The target was a DUF3853 family protein from Bacteroides.

Target sequence: MIGAERIPDDTPLFKLTVGELKTFIESIIPQAPVTKEKKYVYGYKGIAEIFQCSLSKAQSIKMSGAIDKAIIQTGRIIKVDVDLALKLLQK

Starting antibody Fv, numbered sequentially along each chain: VH: QVQLQQSDAELVKPGASVKISCKASGYTFIDLGIHWAKQKPEQGLEWIGYIDPDDGETKYNEKFKGKATLTADKSSSTAYMQLNSLTSEDSAVYFCKRYVPSHWGQGTTLTVSS VL: DIQMTQSPASLSVSVGETVTITCRASENVNYFVAWYQQKQGKSPQLLVYAADRLADGVPSRFSGSGSGTQYSLKINSLQSEDFGSYYCQHSGGGTWTFGGGTRLEIK

A model of the two together, with the target as the first chain:
Amino acid sequence: MIGAERIPDDTPLFKLTVGELKTFIESIIPQAPVTKEKKYVYGYKGIAEIFQCSLSKAQSIKMSGAIDKAIIQTGRIIKVDVDLALKLLQK
Amino acid sequence: QVQLQQSDAELVKPGASVKISCKASGYTFIDLGIHWAKQKPEQGLEWIGYIDPDDGETKYNEKFKGKATLTADKSSSTAYMQLNSLTSEDSAVYFCKRYVPSHWGQGTTLTVSS
Amino acid sequence: DIQMTQSPASLSVSVGETVTITCRASENVNYFVAWYQQKQGKSPQLLVYAADRLADGVPSRFSGSGSGTQYSLKINSLQSEDFGSYYCQHSGGGTWTFGGGTRLEIK
């Protein structure tokens, strides 16, 4: 007996294409929050590395205040949240 | 809508010079540096250099010192790369790029032919 | 200067397979590695930055990993639009170094 226009739940797996099976599996697997551990860089060297720029430019970016919300300063150490700093300069 | 619009393809003779432009729009030009890269047909990417448009600071791959000169014009929001003493080895596609967020120019094809 | 040794140079695979491309740095690059995809005739596009951060709009079947001198790009469940060239890249002090590239072809 051939099934209806929809694929009923009792359809044998061999009747599905690889694409149909993939789509179904992706639809029922809960999407876990994509949470990566925070990455930090330190000092002007760290800023230069994440923005792929010179040390001089990194100093200018820091002094401008554009990434202030990504800076976590403990004493004299400049600690920068990588992902937040990159978001703040995306514009 | 950030854009890096590069100048049109060039066909030039050996020994000439060419100046390729990269016009930025959709962001404040002096806020971010511009990198340049070369790609010969069917080959990989080679980094040429970096310019900070704010103060004109440059860094060059040693391989391209004397070949390439990077400049920027704040008033037109345009970065330039001049290539001198052209040979067939300079025939390639040239890209400008900024990193944050990542945007590449569309590329400028340079053909050096007798 | 830092060198990036990328392997394999080319790879022929079928849709649906899993692919891993590697990049070895000549010294510790402290996760400052990016990965780019380039379709024929197009500009490269960023896939991964900071070794393991996915760029905006990149499908989750792409992932990056690594630390120190060893870095990898993984493509799960390869799609037909994933064929093209892939490059690793390191940036330090405003300078760039590209890996030699990997051409990913349909079997």

All structures and effects on binding described here were computed rather than measured.

## Mutant 1

Heavy-chain Tyr50Asn with light-chain Tyr49Lys/Ser91Asn gave a large predicted loss against the starting design, the first reference. Light-chain Tyr49 had hydrogen-bonded to target Asp83 and rested against Leu86, light-chain Ser91 had lain against target Gln52, and heavy-chain Tyr50 had only grazed the target. The mutant could not be placed reliably. Losing an aromatic ring beside a leucine may have hurt, but the substitutions were not separated.

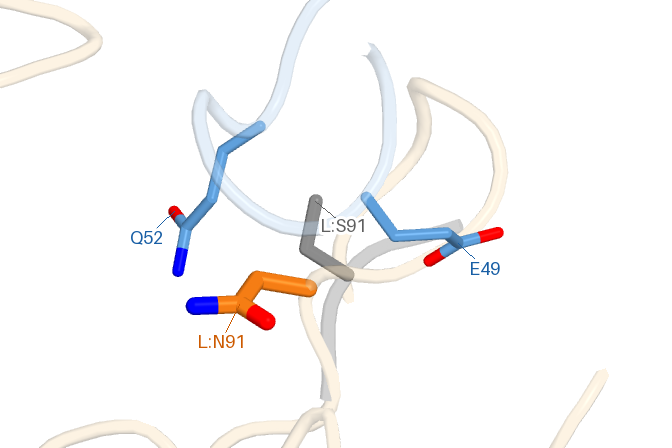
Light-chain Ser91Asn, overlaid on the reference pose near target Glu49 and Gln52, with the old side chain gray, the new one orange and target residues blue. In every panel, a dashed line is a polar contact in that particular model; the text counts only contacts that most of the models share.

## Mutant 2

Heavy-chain Val100Gly with light-chain Phe32Tyr/Gly92Tyr badly underperformed in silico, yielding no dependable pose. Heavy-chain Val100 had nestled among target Phe51, Leu86 and Leu89. Light-chain Phe32 had covered target Val41, Glu49 and Ile50, while light-chain Gly92 had hardly reached that glutamate. Glycine has no side chain to offer a hydrophobic patch, one plausible cause of the loss.

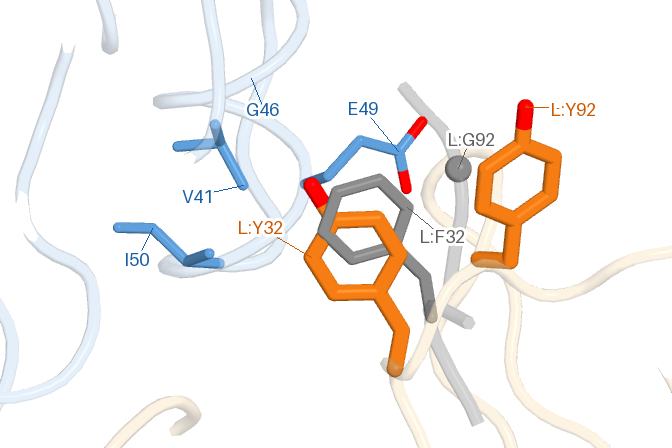
Light-chain Phe32Tyr/Gly92Tyr with target Val41, Glu49 and Ile50.

## Mutant 3

Light-chain Trp96Met was predicted to improve binding, and this mutant became the reference. The CDR-L3 tryptophan had hydrogen-bonded to target Gln52. Methionine only brushed that glutamine, which gained a hydrogen bond from heavy-chain Lys97. A slimmer, more flexible side chain may have let the glutamine settle against another polar partner.

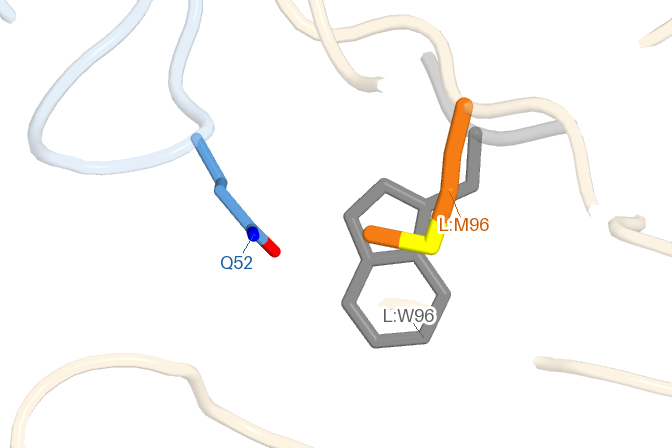
Light-chain Trp96Met beside target Gln52.

## Mutant 4

Heavy-chain Ile30Leu/Leu32His/Val100Tyr was expected to be a weaker binder. Heavy-chain position 30 kept its backbone hydrogen bond to target Lys57, and position 32 remained marginal. Heavy-chain Tyr100 retained valine's contacts and added a hydrogen bond to the backbone of target Leu86, but heavy-chain Tyr50 lost its hold on target Ser54. The larger ring may have shifted the fit, although the other substitutions could also have done so.

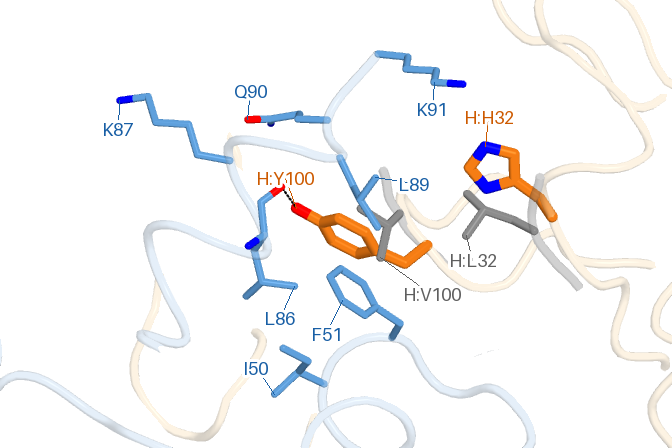
Heavy-chain Leu32His/Val100Tyr with target Phe51, Leu86 and Leu89.

## Mutant 5

Combining heavy-chain Asp55His with light-chain Phe32Tyr/Asp52Glu was predicted to impair binding. The heavy-chain substitution removed only a faint contact with target Ser56. Light-chain Tyr32 no longer reached target Ile50, and light-chain Glu52 lost aspartate's salt bridge to target Lys39. Nearby hydrogen bonds to target Glu37, Lys39 and Tyr40 also disappeared. Conserving a charge had not been enough to conserve its interaction.

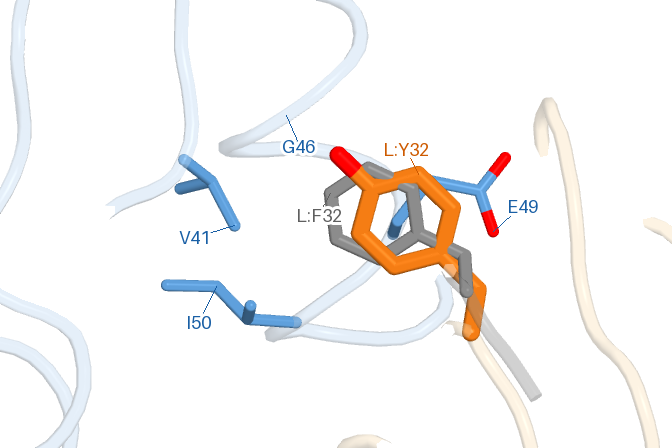
Light-chain Phe32Tyr near target Val41, Glu49 and Ile50.

## Mutant 6

Light-chain Arg53Glu/Asp56Tyr/Gly93Phe was predicted to destabilize the complex severely, and no credible pose emerged. Light-chain Asp56 and Gly93 had been peripheral, but light-chain Arg53 had formed a salt bridge with target Asp83 and a hydrogen bond to the backbone of target Glu37. Glutamate would repel that aspartate and could not donate the hydrogen bond, making the charge reversal a likely contributor.

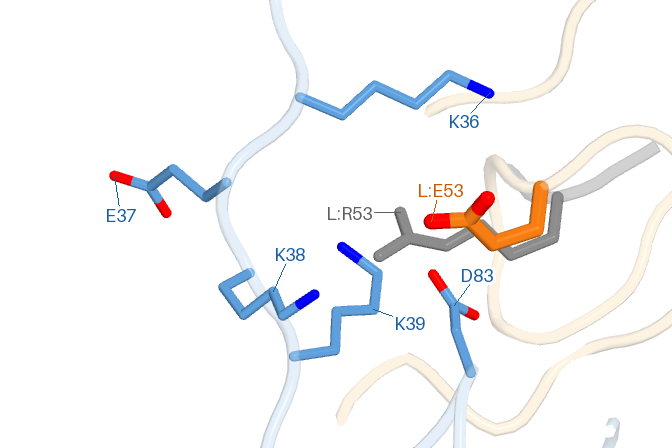
Light-chain Arg53Glu with target Lys36, Glu37, Lys39 and Asp83.

## Mutant 7

Heavy-chain Val100Gly with light-chain Phe32Tyr/Met96Trp produced a large predicted loss, with no trustworthy placement. It undid the favorable methionine substitution and again stripped away the valine facing target Phe51, Leu86 and Leu89. Both light-chain residues had appeared separately in designs that kept a pose, so suspicion fell on the glycine, though it was never tested alone.

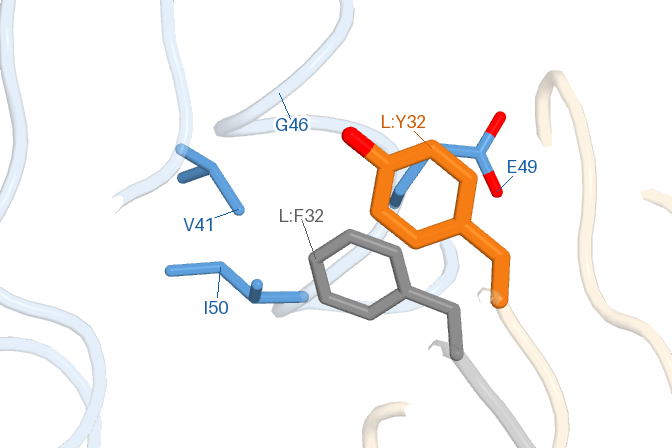
Light-chain Phe32Tyr with target Val41, Gly46, Glu49 and Ile50.

## Mutant 8

With heavy-chain Asp55Gln/Tyr99Arg and light-chain Arg53Tyr, the antibody was expected to be a far weaker binder. Its pose was uncertain, leaving only the old contacts as evidence. Heavy-chain Tyr99 had leaned on target Phe51 and Gln52, where a charged arginine might be costly to bury. Tyrosine at light-chain position 53 also could not preserve the salt bridge to target Asp83.

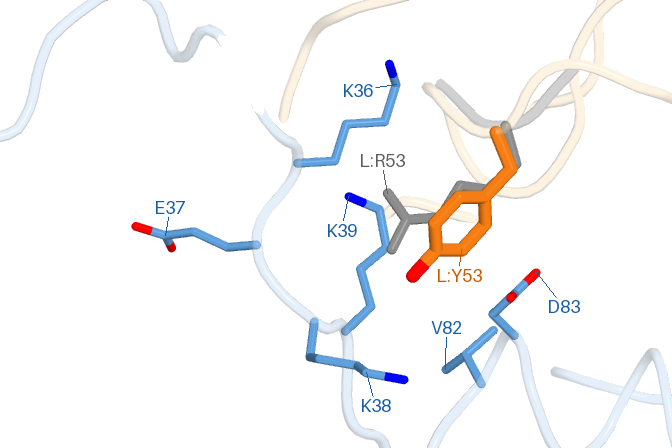
Light-chain Arg53Tyr near target Glu37, Lys39 and Asp83.

## Mutant 9

Light-chain Tyr49Thr underperformed the reference in silico. This framework tyrosine had pressed against target Leu86, which the shorter threonine scarcely reached. Light-chain Arg53 picked up contact with the leucine but lost its hydrogen bond to target Glu37, and light-chain Ala50 lost its bond to target Lys39. The ring therefore seemed both to cover a hydrophobic spot and to help position CDR-L2.

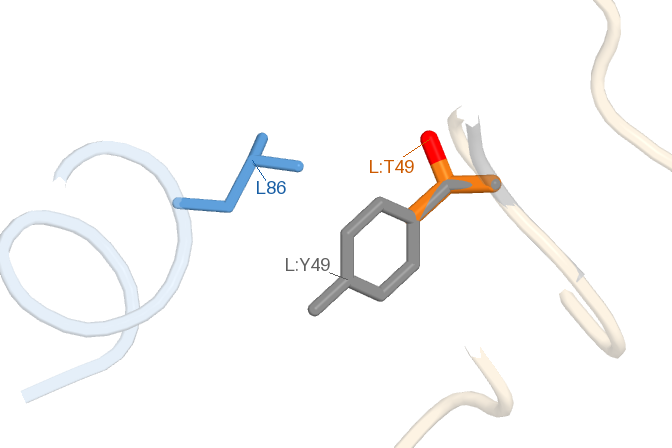
Light-chain Tyr49Thr beside target Leu86, with the reference overlaid on the mutant pose.

## Mutant 10

Light-chain Asp52Tyr/Ser91Thr/Gly93Asp was predicted to impair binding sharply, and its placement was unresolved. Tyrosine removed the charge that had paired with target Lys39, while threonine added a branch where serine had met target Gln52. Either could have been harmful, as could replacing the glycine that had skimmed target Ala48, Cys53 and Ser54.

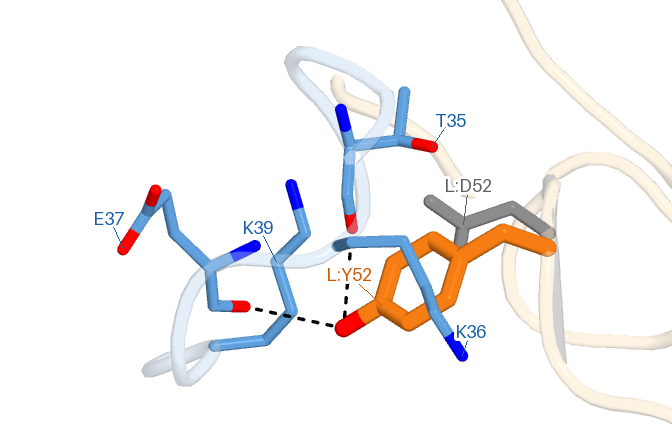
Light-chain Asp52Tyr with target Lys36, Glu37 and Lys39.

## Mutant 11

Heavy-chain Phe29Ile with light-chain Gly92Phe/Gly93Asp brought a predicted gain and became the reference. Where the glycines had offered little, light-chain Phe92 lay against target Lys45 and Glu49, and light-chain Asp93 contacted target Leu55 and hydrogen-bonded to its backbone. That aspartate, also present in mutant 10, was thus acceptable in different company.

Heavy-chain Ile29 reached target Lys91, whereas phenylalanine had made no lasting contact. Heavy-chain Ile30 traded its backbone bond to target Lys57 for contacts with target Ile61 and Leu89, and heavy-chain Leu32 met target Phe51. Broader nonpolar coverage probably helped, but no single substitution could be credited.

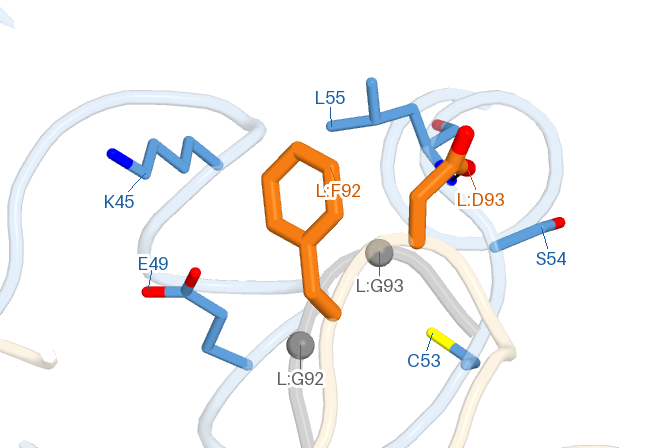
Light-chain Gly92Phe/Gly93Asp with target Lys45, Glu49 and Leu55.

## Mutant 12

Light-chain Gly94Pro was predicted to destabilize the complex greatly. Glycine had made a backbone-to-backbone hydrogen bond with target Cys53, whereas proline had no persistent contact. Proline lacks an amide hydrogen and restricts backbone angles, and either property could have prevented CDR-L3 from pairing with this target loop.

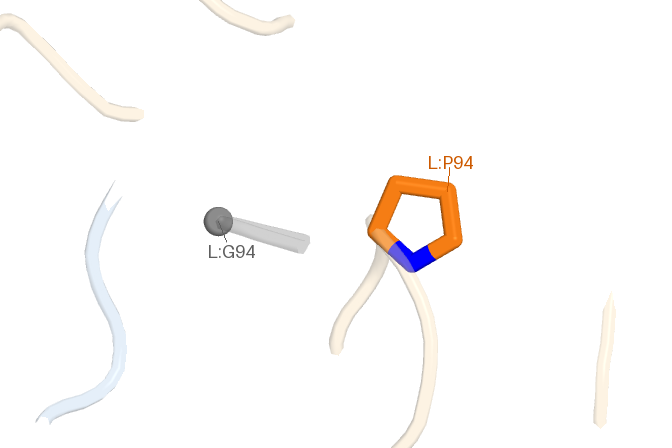
Light-chain Gly94Pro, with the reference overlaid on the mutant pose and no target residue close enough to draw.

## Mutant 13

Heavy-chain Tyr99Phe with light-chain Tyr31Ile/Ala51Thr outperformed the reference in silico and replaced it. Heavy-chain Phe99 kept target Phe51 and Gln52 as neighbors and exchanged Ile50 for Leu86, so dropping the hydroxyl may have suited this largely nonpolar site.

Light-chain Ile31 gave up tyrosine's contacts with target Lys39, Tyr40 and Val41, although light-chain Phe32 now reached that lysine. Light-chain position 51 made no consistent contact before or after. These changes did not fully explain the gain.

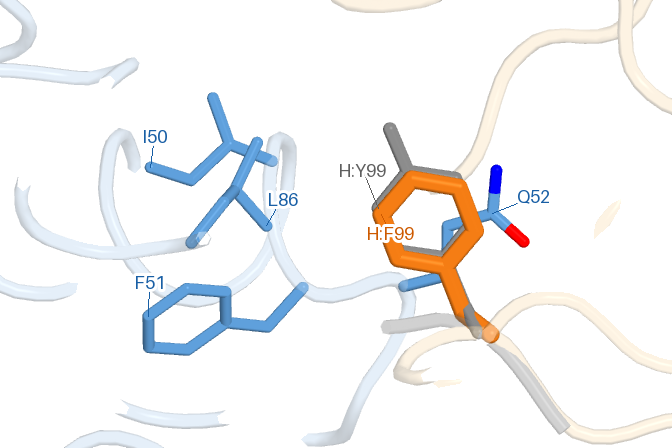
Heavy-chain Tyr99Phe among target Ile50, Phe51, Gln52 and Leu86.

## Mutant 14

Light-chain Phe32Asp caused a large predicted loss and left no reliable pose. The ring had spanned target Lys39, Val41 and Glu49. Aspartate probably both uncovered nonpolar surface and brought a negative charge near the glutamate. The neighboring lysine was apparently not enough to make this a good site for an acid.

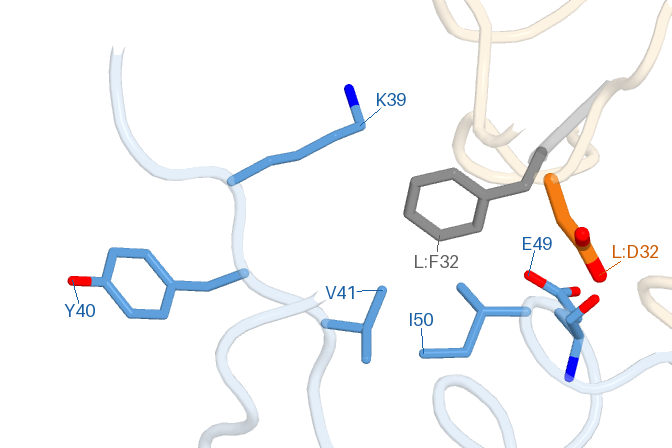
Light-chain Phe32Asp, overlaid on the reference pose near target Lys39, Val41 and Glu49.

## Mutant 15

The heavy-chain Asp54Arg mutant was expected to be a much weaker binder. This CDR-H2 aspartate had formed a salt bridge with target Lys57, and arginine put a positive charge beside the same lysine. A new hydrogen bond to target Ser60 apparently could not offset the repulsion. Light-chain Tyr36 and Met96 also lost contacts with target Gln52, suggesting a wider disturbance.

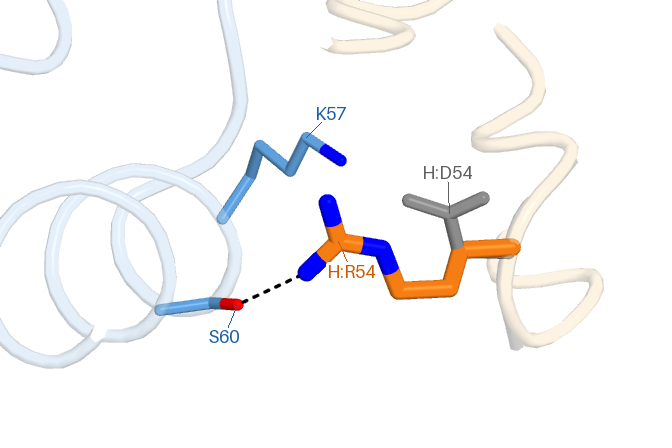
Heavy-chain Asp54Arg with target Lys57 and Ser60.

## Mutant 16

Light-chain Arg53Asn was predicted to impair binding. Asparagine hydrogen-bonded to target Lys36 and Asp83, but surrendered the salt bridge to that aspartate, the bond to the target Glu37 backbone and the contact with target Lys39. Heavy-chain contacts rearranged too, with Ile30 and Leu32 both leaving target Leu89. A short, neutral amide seemed unable to replace arginine's reach and charge.

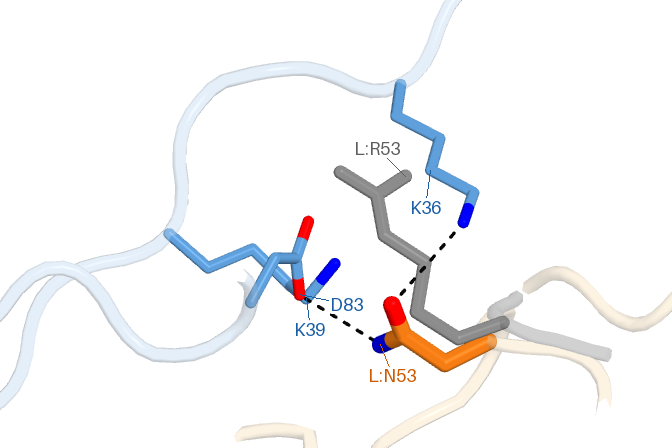
Light-chain Arg53Asn near target Lys36, Lys39 and Asp83, with the reference overlaid on the mutant pose.

## The resulting design

Mutant 13 was the best design overall, carrying heavy-chain Phe29Ile/Tyr99Phe and light-chain Tyr31Ile/Ala51Thr/Gly92Phe/Gly93Asp/Trp96Met. It far outperformed the start in silico, although its interface was modelled with only moderate confidence.

Final sequence: VH: QVQLQQSDAELVKPGASVKISCKASGYTIIDLGIHWAKQKPEQGLEWIGYIDPDDGETKYNEKFKGKATLTADKSSSTAYMQLNSLTSEDSAVYFCKRFVPSHWGQGTTLTVSS VL: DIQMTQSPASLSVSVGETVTITCRASENVNIFVAWYQQKQGKSPQLLVYATDRLADGVPSRFSGSGSGTQYSLKINSLQSEDFGSYYCQHSFDGTMTFGGGTRLEIK

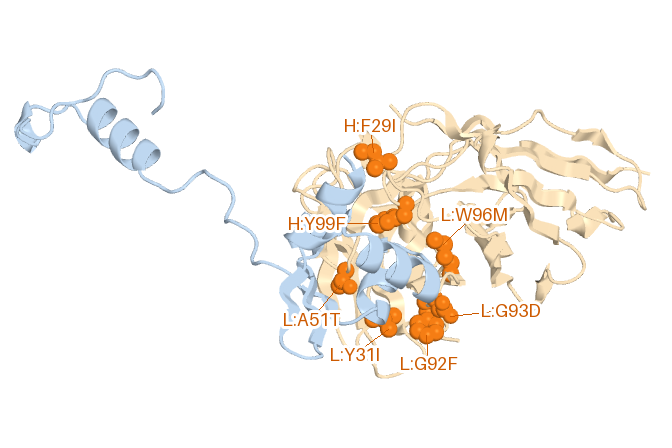
The whole final complex, with the target pale blue, the binder pale orange and side chains that differ from the start as orange spheres.

The predictions favored nonpolar side chains at heavy-chain positions 30, 32, 99 and 100, covering target Phe51, Ile61, Leu86 and Leu89, alongside the aromatic light-chain Phe32 and Tyr49. They also favored matched charges: heavy-chain Asp52 and Asp54 against target Lys57, light-chain Asp52 against target Lys39, and light-chain Arg53 against target Asp83.

In CDR-L3, the preferred pattern was glycine at 94 for backbone pairing with target Cys53, and methionine at 96 beside target Gln52, which hydrogen-bonded with polar residues from both chains. Light-chain Phe92 and Asp93 and heavy-chain Ile29 extended the interface, but were supported only as a group.

The clearest changes to avoid, each a predicted loss on its own, were a positive charge at heavy-chain position 54 and, in the light chain, an acid at 32, a small replacement for the ring at 49, a short neutral residue at 53 and proline at 94. Glycine at heavy-chain position 100 also looked unfavorable, though it was only tried in combination.